A tryptophan on a β-strand lay among the largely hydrophobic side chains of the binding site on phosphoribosyl-AMP cyclohydrolase from Paracoccus hibiscisoli, the target of a 92-residue minibinder. None of these binders was made or assayed; all structures and binding effects were computed.

Target sequence: MRISAAHTKGGIDEARGAAEAVLARLYAFDAGPVLFKPTLTGGPQAFCTTRGGALSYFVGHDPKFPGDSGFALKGWTDVQIQNAVIHIEGDTALTMGDVLITDASGAVTTVDKTWGFSRDAQGDLRIVLHHSSLPFAVE

Starting binder: GKKMNFFEFIKLLKEGKYEEIAKYFPDGDKEEVIKVLKKAREALENQDYDKLKNIFKEYLKKNKEPPKFLGDVLAVLNPGYYYFFSPEAYSQ

Predicted starting complex, target first:
């Protein structure tokens, strides 16, 4: 795992560097708003409306966001996506499905996820929407 | 020139413009590329996203210089893998 492997090799500084590269390459924070609500955030900082907030979600260790523990540092060993639907119109792609994430013990966590992608000014594919939640528990 | 982006690729694929898309692949057997693209269009039409993913993963195993938009397809289908695991198929 790119960010987790960087953390194992060089600690938080290497992990932060890897996460910064992922955000800069794939998320459209430099071009406009990114809609970002990941599963493990709540309260007044639930929405990661800035690149710094998204970085803290992935790697933690930022006193401005004391609730973040670093989602990408949890030792995930696998990620599988079961897309339920993909909607592509014009320069926008919207995807929705289950994300199955496996930890180091082999336990699988499932989350419901929606991504949005758009084309930036250079023609590159960028994430503009990242929303996830735990599945609703039926009685 | 400007390379074909993901959205241009998807549009042409849905329109069945296989020979136009094949121009962006390295020199080689265009008939094999067109067979791959026909299978990918069918998978997309049937909303069989696992099959679509597997078609392009198998192509990438056999071919080392694929067009960038194939990596974009795989990234759209599984962005989490791109961020968290070794993304040889997706990082180029």
């Amino acid at each position: 795992m790119r960010i987790s492997a960087a953390h194992t090799k060089g600690g938080i500084d290497e992990a932060r560097g890897a996460a910064e590269a992922v955000l800069a390459r794939l998320y459209a924070f430099d071009a406009g708003p990114v809609l970002f609500k990941p599963t493990l955030t709540g309260g007044p900082q639930a929405f990661c409306t800035t690149r710094g907030g998204a970085l803290s979600y992935f790697v933690g260790h930022d006193p401005k966001f004391p609730g973040d523990s670093g989602f990408a540092l949890k030792g995930w060993t696998d990620v599988q996506i079961q897309n339920a639907v993909i909607h592509i119109e014009g320069d926008t792609a919207l995807t929705m499905g289950d994300v199955l994430i496996t930890d180091a013990s082999g336990a699988v966590t499932t989350v419901d996820k929606t991504w949005g992608f758009s084309r930036d000014a250079q023609g590159d594919l960028r994430i503009v929407l990242h929303h996830s939640s735990l599945p609703f528990a039926v009685e | 020139g400007k390379k074909m982006n993901f959205f241009e690729f998807i549009k042409l694929l849905k329109e069945g413009k296989y020979e136009e898309i094949a121009k962006y692949f390295p020199d080689g057997d265009k008939e094999e590329v067109i067979k791959v693209l026909k299978k990918a269009r069918e998978a997309l039409e049937n909303q069989d996203y696992d099959k679509l993913k597997n078609i392009f993963k198998e192509y990438l195993k056999k071919n080392k210089e694929p067009p960038k938009f194939l990596g974009d397809v795989l990234a759209v289908l599984n962005p989490g893998y791109y961020y968290f695991f070794s993304p040889e198929a997706y990082s180029q």

That tryptophan, Trp115, met Pro79 in the binder's sixth helix, whose Tyr83, Phe84 and Phe85 also lay against the target. Phe6 and Phe7 of the binder's first helix covered target Ile88 and Leu125. Each mutant was compared with its parent, the best design up to that point.

The paired mutations Y49I and D50M lowered predicted binding. In the binder's fourth helix, Tyr49 had rested on target Asn83, Val85 and Ile86 and hydrogen-bonded to the Ile86 backbone. Isoleucine kept the packing but had no hydroxyl for the bond, which binder Gln47 took up instead. Position 50 made no lasting contact either way, so the tyrosine was the likelier loss, though the mutations were not separated.

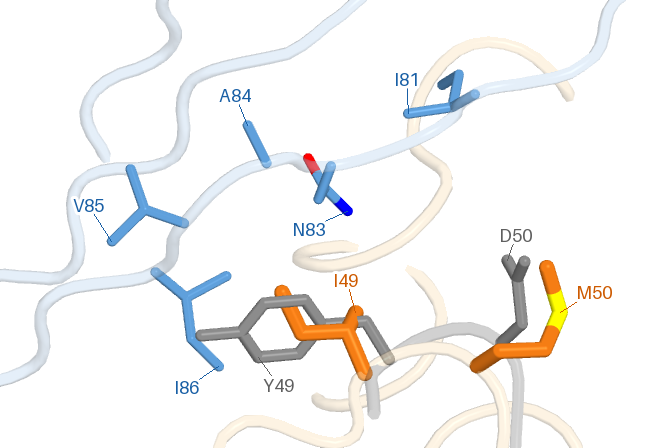
Y49I and D50M near target Asn83, Val85 and Ile86, with old side chains in gray, new ones in orange and target residues in blue. These views use one predicted model apiece and draw its polar contacts as dashes; the discussion ignores those that don't recur across predictions.

I'd call N78D a predicted loser for binding the target. The binder's loop asparagine had leaned on target Ile81, which aspartate only grazed, and binder Phe85 lost target Thr77 and Asp78. A negative charge may have been unwelcome beside this strand.

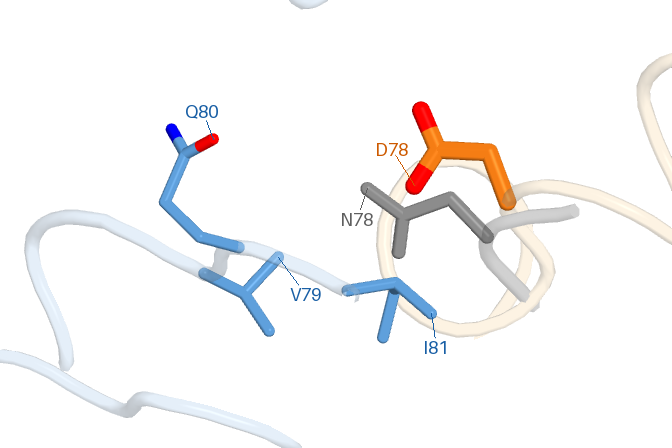
N78D beside target Val79, Gln80 and Ile81.

Owing to D72E, the modelled complex weakened. Asp72, in the binder's fifth helix, had packed against target Leu125. Glutamate merely brushed Leu125 and Gly123, and binder Phe84 lost its packing on target Met1. With the charge unchanged, the longer side chain presumably fitted less well.

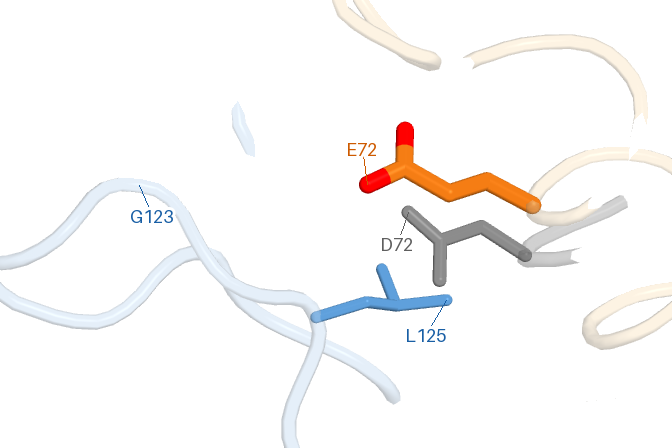
D72E with target Gly123 and Leu125.

Where G80S was made, the binder's predicted affinity was preserved. Gly80, in the sixth helix, had scarcely reached target Val79, Ile81 and Trp115. Serine settled against Val79, apparently too small a gain to matter, and was not kept.

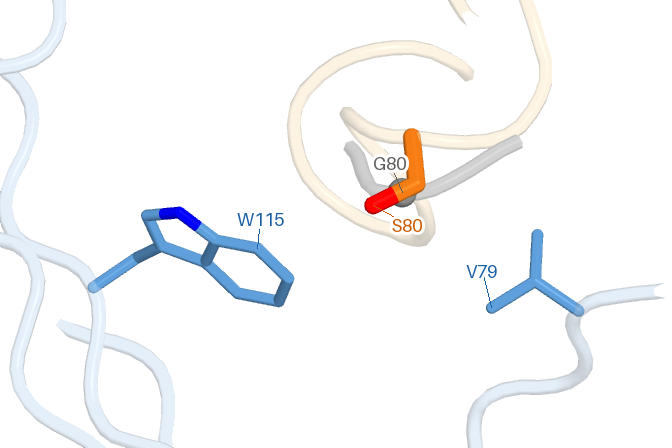
G80S with target Val79 and Trp115.

When it came to P79Y, computed binding stayed about where it was. Proline had sat on target Ile81, Trp115 and Phe117. Tyrosine gave up Phe117, reached Thr95 and Lys113, and hydrogen-bonded to Asn83 and the backbone of Met96 and Gly97. The binder shifted, its Tyr81 gaining contacts while its Phe84 and Phe85 lost some. These changes seemed to cancel, and proline stayed.

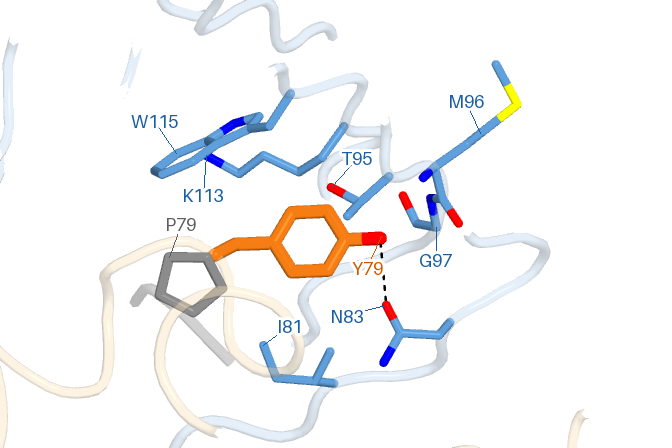
P79Y among target Ile81, Asn83, Met96, Gly97, Lys113 and Trp115.

With K14R, recognition of the target was expected to improve. Lys14, in the binder's first helix, had hardly touched target Ile88, whereas arginine hydrogen-bonded to its backbone. The longer reach and multiple donors of arginine probably made that bond possible. This mutant became the parent.

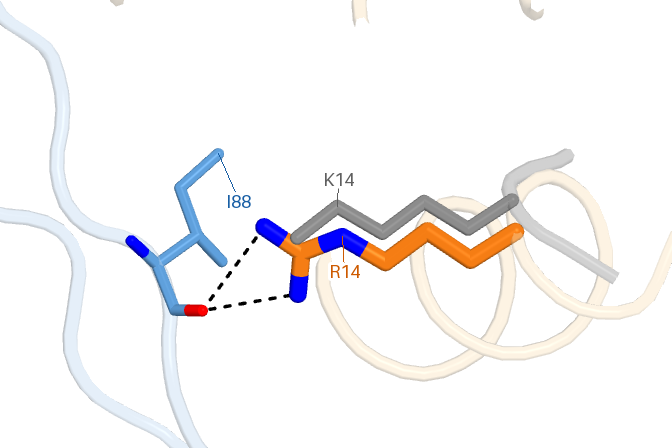
K14R beside target Ile88.

Here A89Q kept predicted binding steady. This residue in the binder's tail traded a glancing contact with target Arg2 for one with Ala5. Elsewhere, binder Lys68 gained a salt bridge to target Asp124, and binder Phe84 stopped packing against target Met1. The mutation was not adopted.

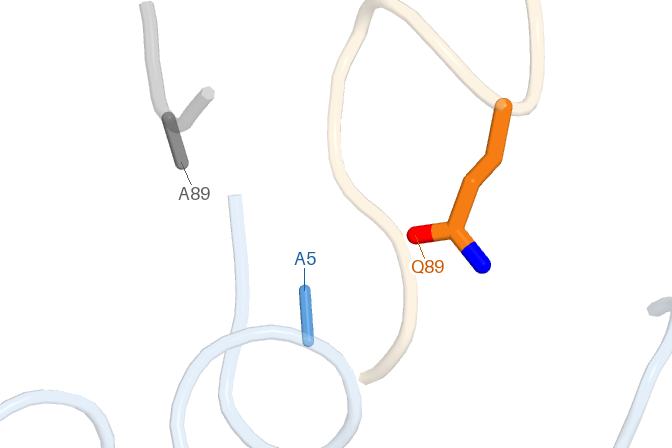
A89Q near target Ala5, with the old binder laid onto the new pose.

I'd call L77F with N78D a loser for modelled binding. Binder Phe77 kept the backbone hydrogen bond to target Asn83 and added packing on Ile86, but the aspartate again had little hold on Ile81. Binder Lys53 gained a bond to the target's Ile81 backbone, while binder Pro79 left target Phe117. Since N78D had hurt alone, the phenylalanine could not be blamed.

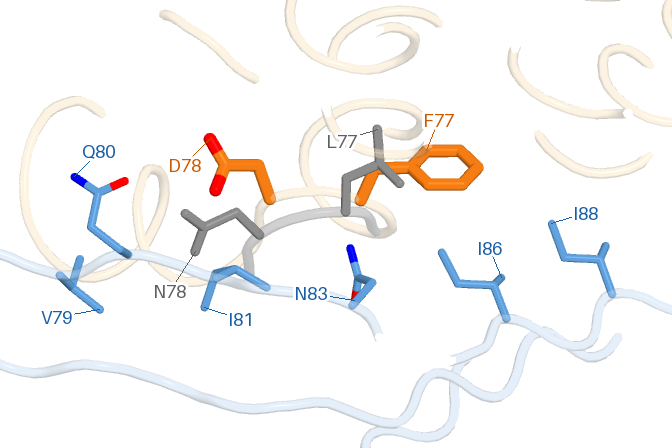
L77F and N78D with target Ile81, Asn83 and Ile86.

Owing to G80E, the predicted complex strengthened. Where glycine had made only faint contact, glutamate stretched across target Val79, Ile81, Val99 and Trp115, forming a salt bridge with Lys113 and a hydrogen bond to Trp115. Binder Tyr81 and Phe84 also gained packing. Unlike serine, glutamate apparently had both the length to cover the hydrophobic surface and the charge to satisfy the lysine. G80E joined K14R in the parent.

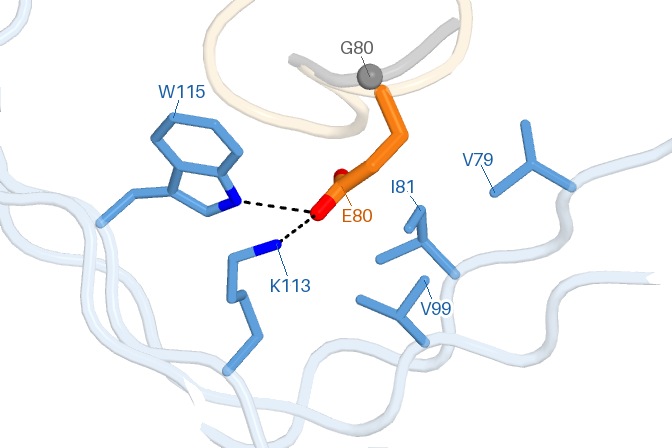
G80E among target Val79, Ile81, Val99, Lys113 and Trp115.

Where D72E and F85L were made together, computed affinity fell sharply. Binder Glu72 still lay against target Leu125. Binder Phe85 had covered target Met1 and the stretch from Trp76 to Val79, but leucine only skimmed that area, and binder Glu80 lost its bond to target Trp115. D72E had already hurt an earlier parent, so both mutations may have contributed.

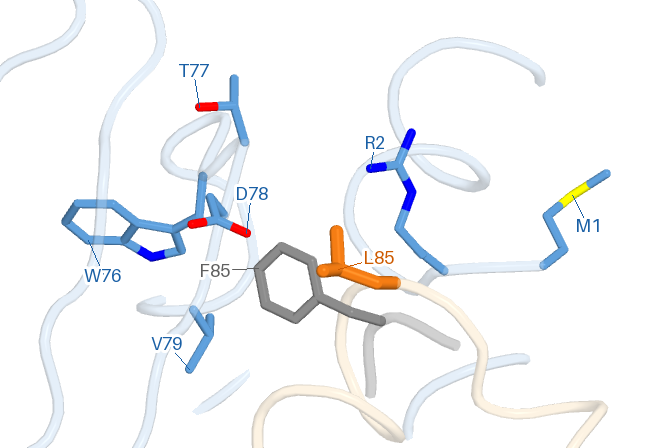
F85L with target Met1, Arg2 and Trp76 through Val79.

As for S91N, predicted binding stayed where it was. Neither serine nor asparagine, near the binder's C-terminus, held a contact with the target, and the parent was retained.

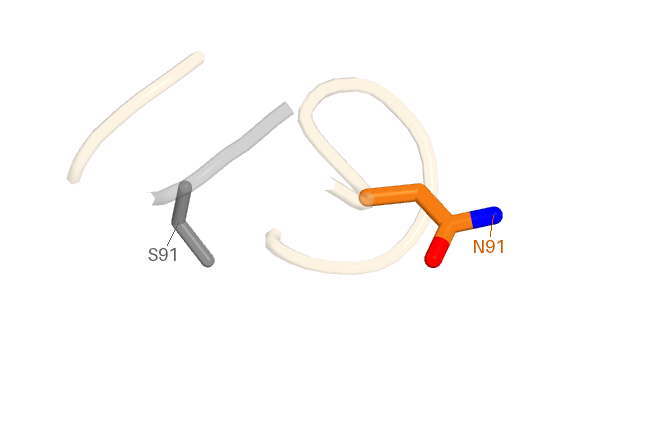
S91N with the old binder laid onto the new pose and no target residue close enough to draw.

With E45K, recognition was expected to continue unaltered. This position in the binder's third helix stayed clear of the target with either charge, which probably explained the indifference. The mutation was dropped.

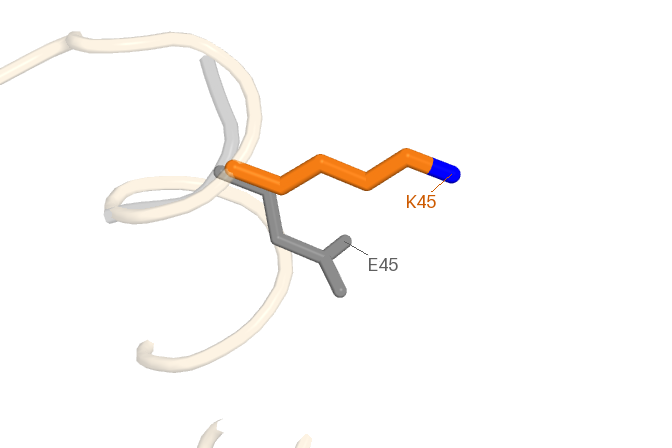
E45K, with no target residue near enough to draw.

Here Y49F with V76A lowered predicted binding greatly. In the parent, binder Tyr49 had bonded to the backbone of target Ile86, and binder Val76 had packed against target Phe117 and Leu125. The mutant could not be placed reliably on the target, so its contacts were unknown. Losing the hydroxyl, shrinking the valine or both could have been responsible.

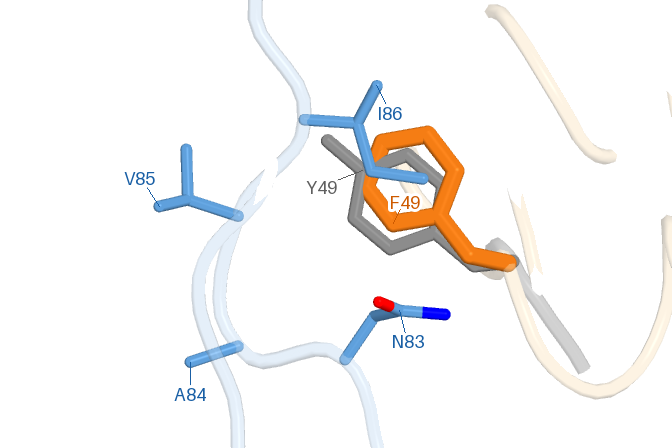
Y49F beside target Asn83, Ala84, Val85 and Ile86.

I'd call Y83I neutral for predicted binding. The binder's tyrosine had lain on target Leu26 and Ile127; isoleucine instead met Val22, Tyr27, Phe58 and Trp115. Neighbouring binder Phe84 moved from target Val22 and Tyr27 to Phe71 and Ala72, exchanging a backbone bond with Arg2 for one with Ser4. One hydrophobic arrangement seemed as good as the other, and the parent stood.

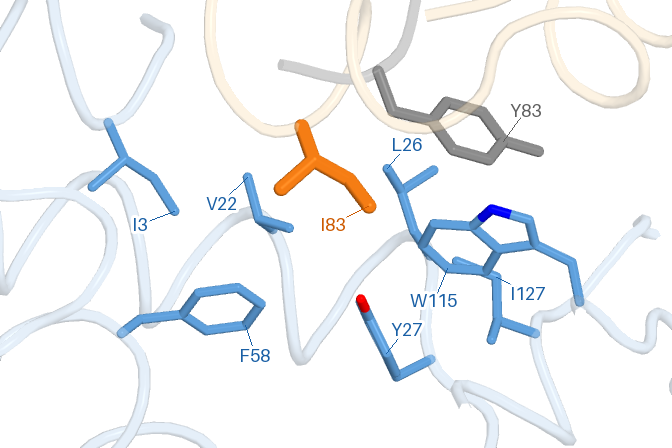
Y83I among target Val22, Leu26, Tyr27, Phe58, Trp115 and Ile127.

Owing to V76F, the modelled complex weakened. The ring kept valine's contacts with target Phe117 and Leu125 and added Ile86, Ile88 and Ala93 through Thr95. However, binder Tyr83 lost target Ile127, and binder Phe84 lost target Phe58. Extra bulk on the fifth helix may have disturbed the seating of the sixth.

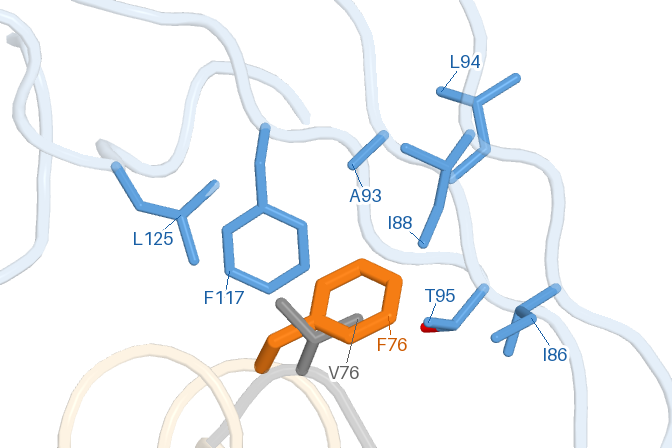
V76F among target Ile86, Ile88, Thr95, Phe117 and Leu125.

Where N78R and Y83I were combined, predicted affinity climbed. Binder Ile83 and Phe84 repacked as they had with Y83I alone, and Ile83 now also made a backbone hydrogen bond with target Ile3. Binder Arg78 lay against target Ile81, as asparagine had. Because Y83I alone had been neutral, arginine apparently made the difference, by itself or in concert with isoleucine, though its own contacts did not show why. Both mutations were carried forward.

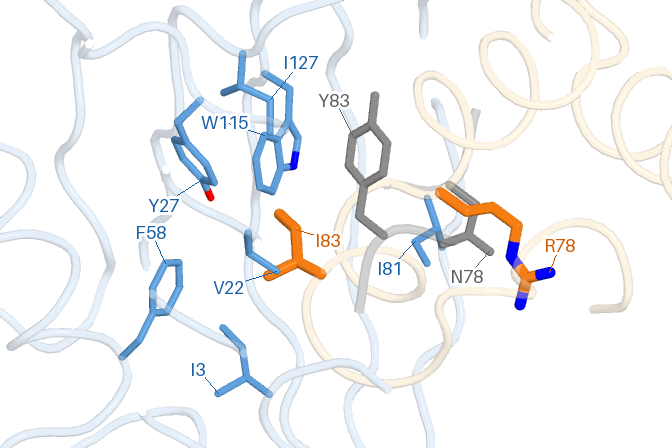
N78R and Y83I with target Ile3, Val22, Tyr27, Phe58, Ile81 and Trp115.

When it came to Y49V with F85L, computed binding got worse. Binder Val49 lost target Val85 and the hydrogen bond to Ile86, with binder Gln47 again stepping in. Binder Leu85 this time held target Trp76 through Val79, although binder Glu80 slipped off target Ile81. The contacts pointed more toward the missing tyrosine, but neither mutation was tried alone.

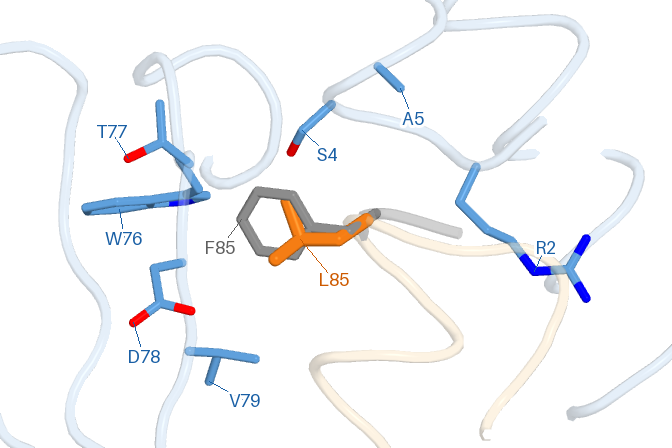
F85L with target Arg2, Ser4, Ala5 and Trp76 through Val79.

With E80K, recognition of the target was expected to deteriorate severely. Lysine held none of glutamate's contacts, forfeiting the salt bridge to target Lys113, the bond to Trp115 and the surrounding packing. The binder shifted, and its Ile83 lost target Ile3 and Trp115. Repulsion between the two lysines was the likely cause.

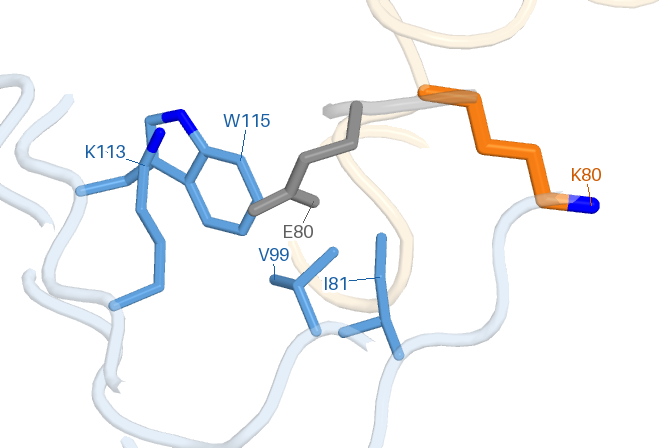
E80K with target Ile81, Val99, Lys113 and Trp115.

Here A43E with P87S kept predicted binding steady. Position 43, in the binder's third helix, engaged the target neither before nor after. In the binder's tail, Pro87 had rested on target Arg2, while serine only brushed Met1 and Arg2, suggesting that this contact mattered little. Neither mutation was kept.

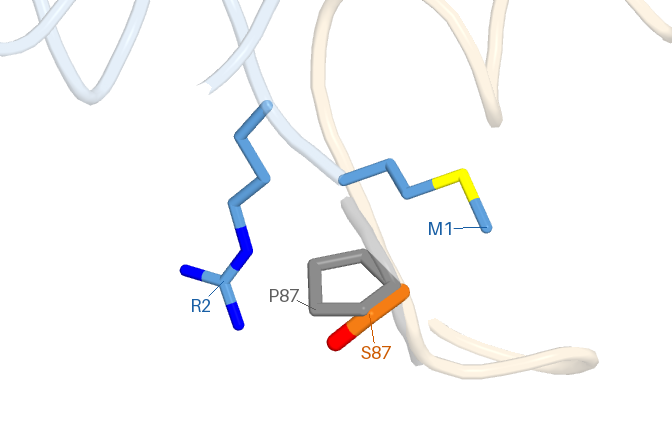
P87S beside target Met1 and Arg2.

The best design carried K14R, N78R, G80E and Y83I. It was predicted to bind far better than the starting binder, with a confidently modelled interface.

Final binder: GKKMNFFEFIKLLREGKYEEIAKYFPDGDKEEVIKVLKKAREALENQDYDKLKNIFKEYLKKNKEPPKFLGDVLAVLRPEYYIFFSPEAYSQ

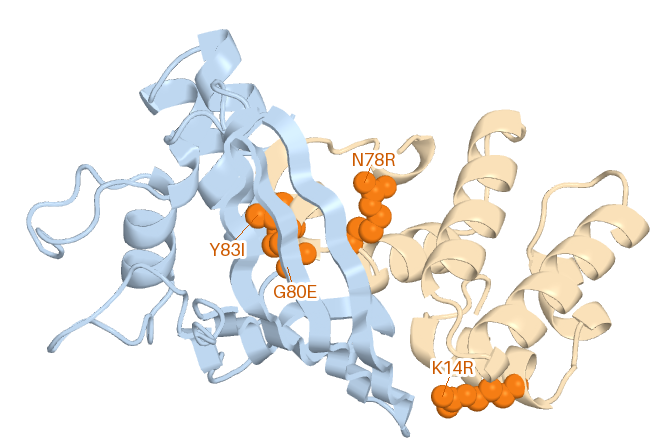
The whole final complex, with the target in pale blue, the binder in pale orange and side chains that differ from the start as orange spheres.

Overall, the predictions favored a binder that covered the target's hydrophobic strands and added well-placed polar bonds. The clearest preference was for glutamate at binder position 80, facing target Lys113 and Trp115. Arginine was favored at binder position 14, reaching the backbone of target Ile88, and at 78 when paired with isoleucine at 83. Binder Phe6, Phe7 and Phe84 supplied hydrophobic packing but were never varied.

The predictions also favored keeping the binder's short Asp72 and compact Val76 and, on the weaker evidence of double mutants, its hydrogen-bonding Tyr49 and aromatic Phe85. They disfavored lysine at 80, aspartate at 78, glutamate at 72 and phenylalanine at 76. Mutations in the binder's third helix and tail offered nothing, and larger rings at 76 and 79, which added contacts locally while costing others along the sixth helix, brought no predicted gain.